Biochemist: The target is a virulence factor domain-containing protein from Actinomycetota.

Target sequence: MSRRRSRTPGITTIYWRDIPAQITATTDNGHNEKIMLHPRFQHAIDRAAHVAGLTETHKYIEQWRRVTTAVEGDTVAAAQSTADGIHSQYEKNRLEALVANGGLEPHKQPQPHNEKEPQHND

Starting minibinder: PSVAERIAQETLAALEKRITAGEIEDFESIAGMALNFQAKENGLTDEERKSAFARVQARIEEKLRQQ

Here is the predicted structure of the unmutated complex.
Amino acid sequence: MSRRRSRTPGITTIYWRDIPAQITATTDNGHNEKIMLHPRFQHAIDRAAHVAGLTETHKYIEQWRRVTTAVEGDTVAAAQSTADGIHSQYEKNRLEALVANGGLEPHKQPQPHNEKEPQHND
Amino acid sequence: PSVAERIAQETLAALEKRITAGEIEDFESIAGMALNFQAKENGLTDEERKSAFARVQARIEEKLRQQ
């Protein structure tokens, strides 16, 4: 019987574009433990997908990416600490900015030059 | 074929492109998130969503055995 695929020990954070969705701890034994993020992240991803027009299945799936960090010691504790940091760093204002920019970090978005447009004389 | 079956087929097709490219890790989680999103878009019940996911999961495991 074939062996199941195993991951490198550590943590894996899964993002849809720049919005985090899930953290998985992989132990030295190859066991995986998923850490649930607050539901607001999935809601933000869904909204960002609509803003970006990436709602068809293949386009949606293409945006998922993984970041893996090797961790010595208790990978479950490290994953929980990472989740707590994500909850603290991704407050409502940051998530709203990500949604408005289609799931991409807005710090690289050009600042609007001037929101006041010249008025035409009627 | 049901709407759930069609969504499962679309999900498999998209994942197969990634599996063929050697991107196998986490596709169970990605499939779950994609099916949850598509279930909302198409008004699937929770039972239909779970059925679609089970079908996708079984097909992925079958393809891995063939490799």

Structural biologist: All the structures and binding changes here are computed predictions, not observations.

Biochemist: Should the binder mutations T11G and R18Y be avoided?

Structural biologist: As a pair, yes; predicted binding drops. Binder R18 hydrogen-bonds to the backbone of target I61 and W64, whereas tyrosine only grazes W64. Position 11 brushes target T57 and I61 either way. The lost bonds may matter, but glycine could also loosen the binder's first helix.

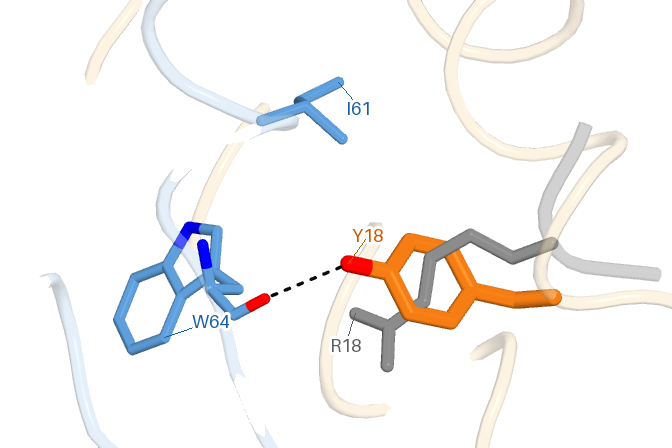
R18Y near target I61 and W64, with the old side chain gray, the new one orange and target residues blue. Throughout, dashed lines are the polar contacts of just the one model drawn; the text counts only contacts that most of the models share.

Biochemist: Verdict on R18D with A34F?

Structural biologist: Detrimental, in the model. Aspartate 18 makes no lasting target contact. In the binder's second helix, phenylalanine 34 adds target T57 to alanine's partners, Y60 and I61, but binder Q38 loses its hydrogen bond to the backbone of target T55.

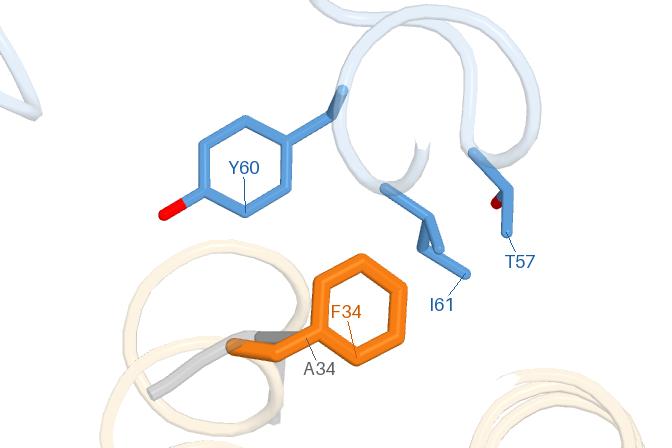
A34F with target T57, Y60 and I61.

Biochemist: True or false: I24W with A34L strengthens binding.

Structural biologist: False; predicted binding gets weaker. Neither residue at binder position 24 engages the target steadily. Leucine 34, like phenylalanine, adds target T57 to Y60 and I61. This patch may prefer a small side chain, though neither step isolates that.

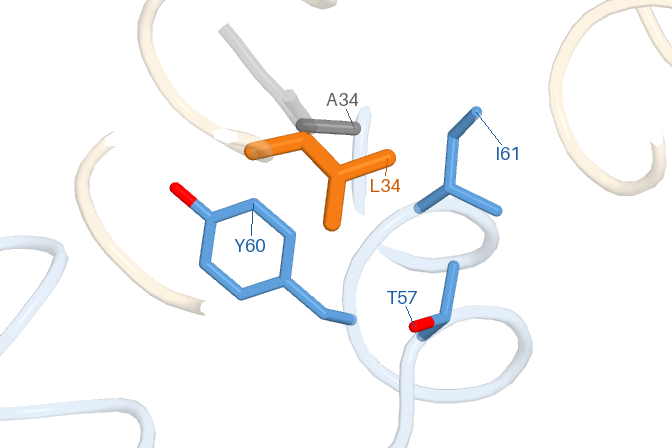
A34L with target T57, Y60 and I61.

Biochemist: Is the I24L, E25R variant a stronger binder than the parent sequence?

Structural biologist: No, it is predicted to be weaker, so the starting design stays. Binder position 24 still lacks a steady partner, position 25 loses a glancing contact with target R5, and binder D26 loses its salt bridge to target R7. A positive charge may be unwelcome near these arginines.

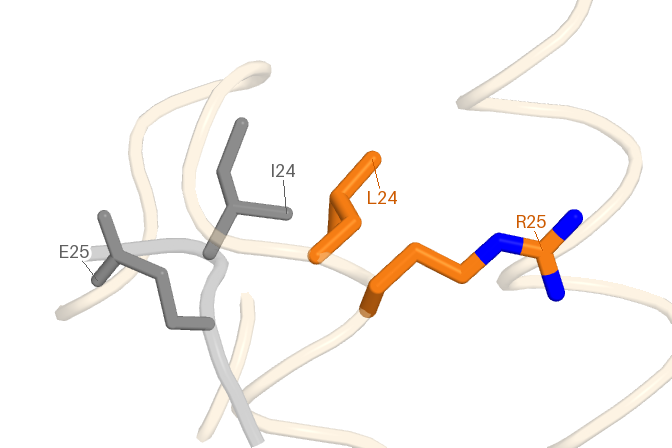
E25R and I24L, with no target residue close enough to draw.

Biochemist: Does E23T with K40R help or hurt?

Structural biologist: It helps in the prediction, and this becomes the parent sequence. Arginine 40 keeps lysine's salt bridge to target D46, and threonine 23 newly brushes target R7. Binder R18 and E25 gain packing against target E62 and N32, respectively, yet R18's hydrogen bonds and binder D26's bridge to target R7 disappear. The contacts don't clearly explain the gain.

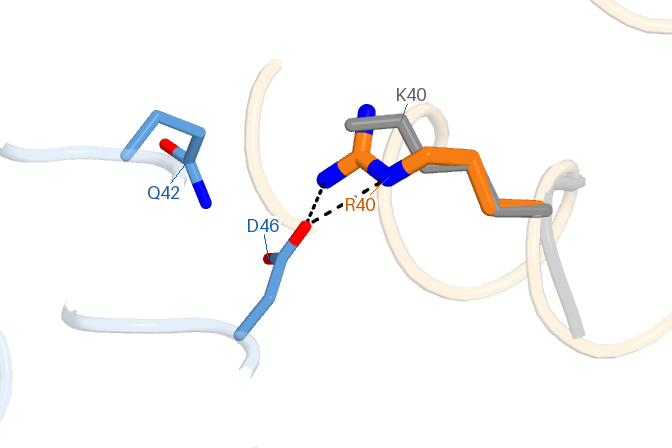
K40R with target Q42 and D46.

Biochemist: I need a binder at least as good as the parent sequence. Does A14E with A21P clear that bar?

Structural biologist: Yes, it is predicted to surpass it, and both mutations carry forward. Glutamate 14 rests against target H58 and I61 as alanine does, despite the like charge of target E62 nearby. Proline 21 grazes target S6 and may stiffen the binder's loop. Binder R18 regains its bond to target W64, and binder D26 its bridge to target R7.

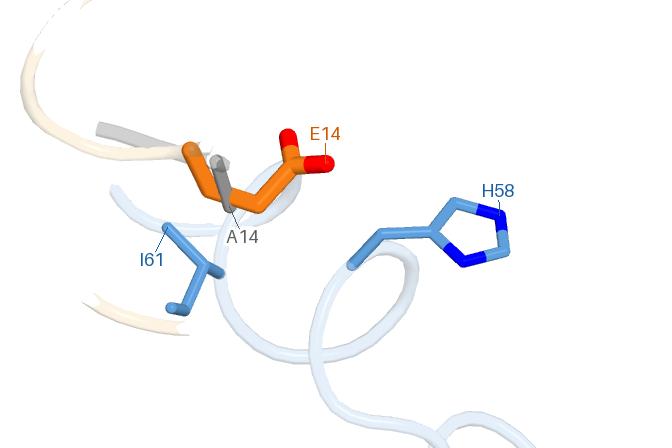
A14E with target H58 and I61.

Biochemist: Should P21N with G22Y be avoided?

Structural biologist: Yes, modelled binding drops. The backbone of binder G22 hydrogen-bonds to target R7; tyrosine trades that for packing against target R66. Asparagine 21 has no steady contact, and both recently regained interactions vanish. The loop's shape may depend on proline, glycine or both.

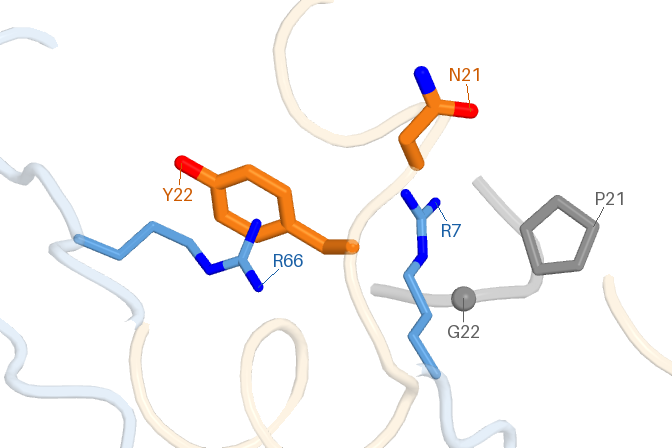
G22Y and P21N with target R7 and R66.

Biochemist: Verdict on L12A with I60L?

Structural biologist: Beneficial, by prediction, giving a new parent sequence. Neither position contacts the target steadily, before or after, but binder D26 gains a hydrogen bond to target T24. The effect may be indirect, through how the binder's helices settle together.

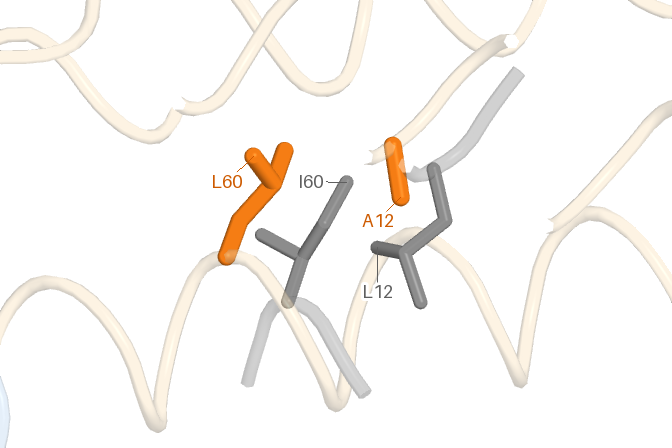
L12A and I60L, with no target residue close enough to draw.

Biochemist: True or false: E10K with S29K strengthens binding.

Structural biologist: False; computed binding weakens. Binder position 10 still lies against target T57, but lysine 29 replaces serine's hydrogen bond to target Q22 with simple packing. Binder D26 also loses target I14 and T24, suggesting that the longer side chain disturbs its neighbors.

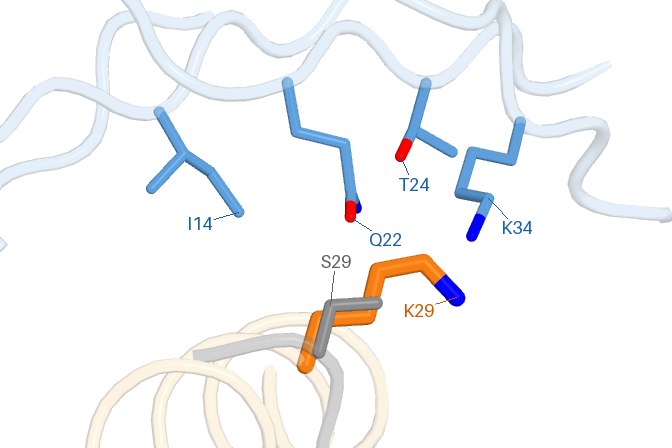
S29K with target I14, Q22, T24 and K34.

Biochemist: Is the E10A, Q38M variant stronger than the parent sequence?

Structural biologist: No, it is predicted to be about equivalent, and isn't kept. Alanine 10 retains the contact with target T57. Methionine 38 gives up glutamine's bond to the backbone of target T55 but adds packing against target Y60, which may compensate.

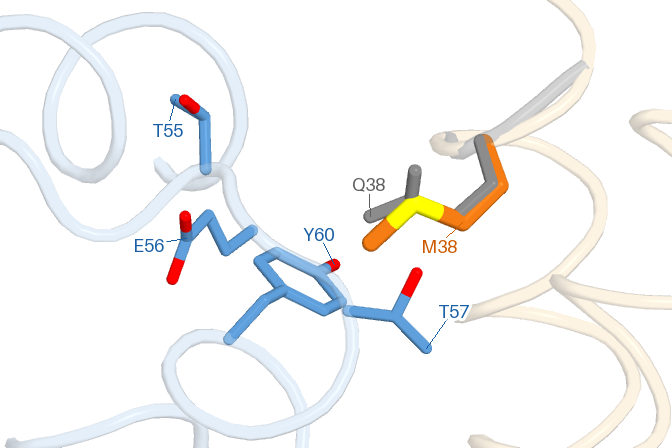
Q38M with target T55, E56, T57 and Y60.

Biochemist: Does E25R with L60I help or hurt?

Structural biologist: It hurts predicted binding. Binder E25 packs against and hydrogen-bonds to target N32, which arginine hardly reaches. E25R now features in two setbacks, but L60I, though without steady target contact, reverses part of a favorable step, so either could be responsible.

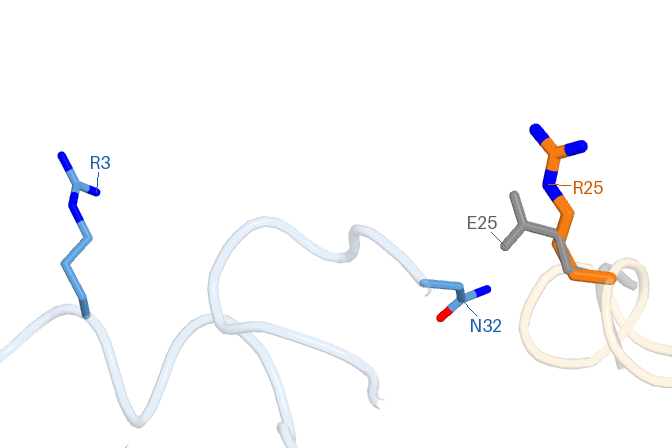
E25R with target R3 and N32.

Biochemist: Does T20H with F37T at least match the parent sequence?

Structural biologist: No, it falls far short in the model. Binder F37 spreads across target D46, A49, H50, T55 and Y60. Threonine hydrogen-bonds to target Q42, D46 and Y60 but packs only against the latter two, so polar bonds seem a poor substitute for the ring. Binder position 20 has no steady partner either way.

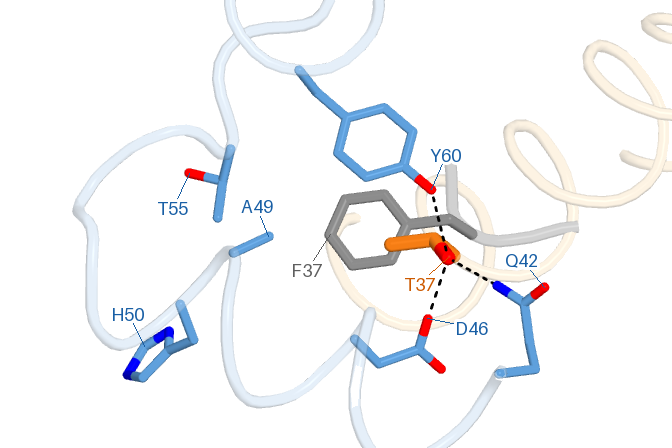
F37T with target Q42, D46, A49, H50, T55 and Y60.

Biochemist: Should D26V with E41T be avoided?

Structural biologist: Yes, predicted binding drops sharply. Binder D26 forms salt bridges with target R7 and R66 and a hydrogen bond with T24; uncharged valine keeps only the packing against target I14. The shorter threonine 41 loses glutamate's hydrogen bond to target H50. Both losses could contribute.

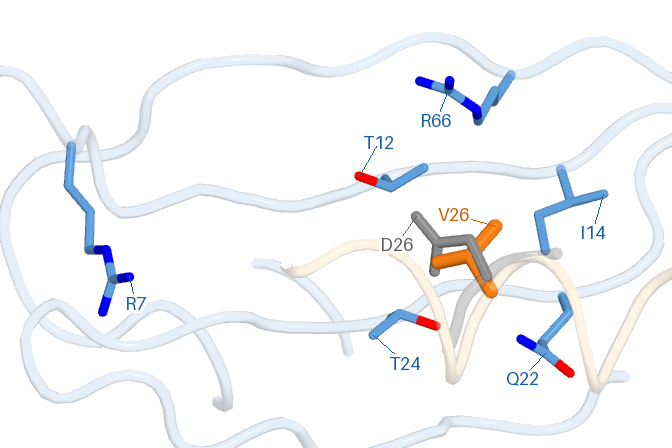
D26V with target R7, T12, I14, Q22, T24 and R66.

Biochemist: Verdict on I7T with I30Q?

Structural biologist: Strongly detrimental, as modelled. Binder I30 nestles against target I14, W64 and R66. Glutamine loses R66 and puts a polar amide against the other two, which probably suits that greasy surface badly. Binder position 7 only skims target T57 in either form.

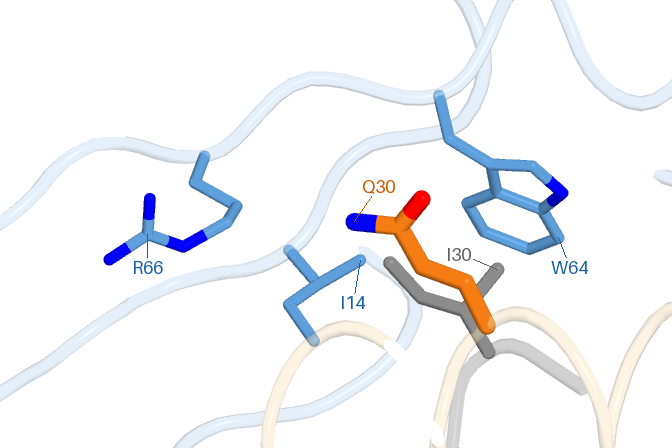
I30Q with target I14, W64 and R66.

Biochemist: True or false: R18K with E28P strengthens binding.

Structural biologist: False; binding is expected to be far weaker. Lysine 18 keeps the charge but not arginine's bonds to the backbone of target I61 and W64. Proline 28 removes a salt bridge to target R3 and may distort the binder's second helix, where D26 and F27 also lose contacts.

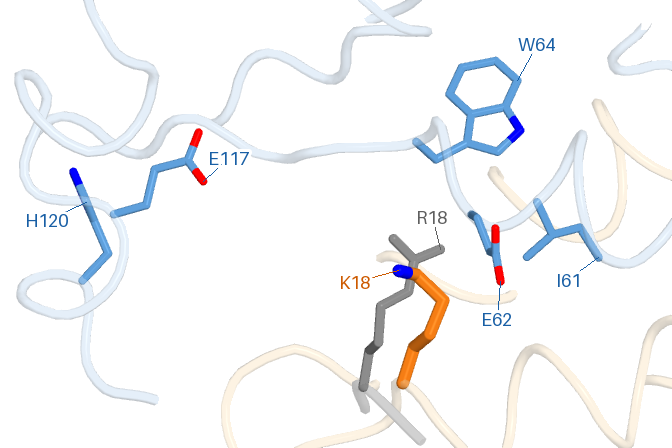
R18K with target I61, E62, W64, E117 and H120.

Biochemist: Is the D26S, F37Y variant stronger than the parent sequence?

Structural biologist: No, weaker in the prediction. Serine 26 hydrogen-bonds to target R66 but cannot form aspartate's salt bridges. Tyrosine 37 keeps target D46, A49 and Y60 while losing H50 and T55, perhaps shifting to accommodate its hydroxyl.

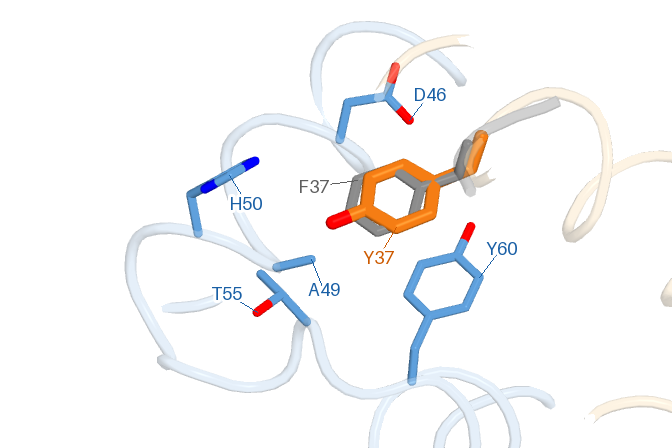
F37Y with target D46, A49, H50, T55 and Y60.

Biochemist: Does E28Q with M33K help or hurt?

Structural biologist: Neither; predicted binding is about the same, and the parent sequence stays. Glutamine 28 loses the bridge to target R3, and binder G22 and D26 lose their bonds to target R7. Lysine 33 loses target Q42 but still lies against A21 and W64, presumably through its hydrocarbon stem. The contacts don't explain why these losses cost so little.

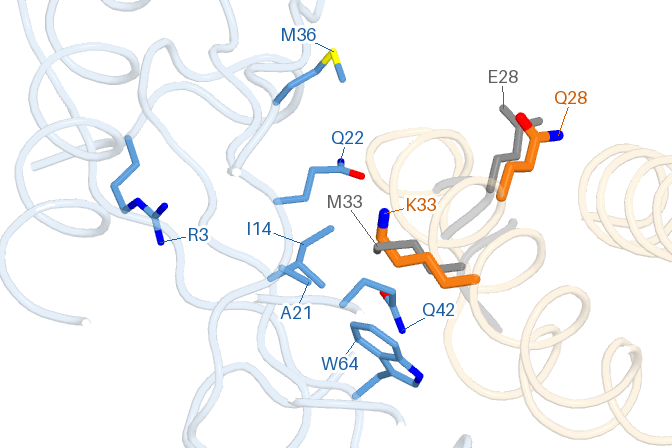
M33K and E28Q with target R3, I14, A21, Q22, M36, Q42 and W64.

Biochemist: Which design comes out best?

Structural biologist: The one carrying L12A, A14E, A21P, E23T, K40R and I60L, which is predicted to bind far better than the start, with a confidently modelled interface.

Its sequence: PSVAERIAQETAAELEKRITPGTIEDFESIAGMALNFQARENGLTDEERKSAFARVQARLEEKLRQQ

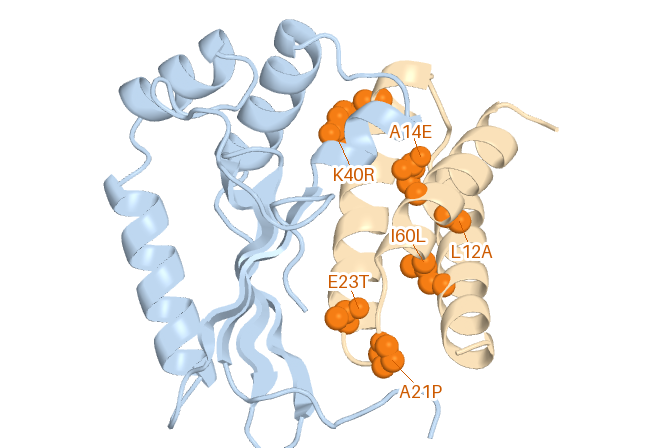
The final complex, with the target pale blue, the binder pale orange and side chains that differ from the start as orange spheres.

Biochemist: What does this target want from a binder?

Structural biologist: The mutations come in pairs, so individual roles are inferred, but the predictions favor an interface carried by the binder's second helix. That means aspartate at 26 for target R7 and R66, a hydrophobic residue at 30 for target I14 and W64, and phenylalanine at 37 for the patch around target H50 and Y60.

In support, they favor binder R18 for the target backbone, a proline-glycine loop at 21 and 22, small residues at 29 and 34, glutamates at 25 and 41 for target N32 and H50, and a positive charge at 40 for target D46. Binder positions 10, 33 and 38 look more tolerant. The predictions disfavor removing the charge at 26, making 30 or 37 polar, replacing R18, or introducing arginine at 25 or proline at 28.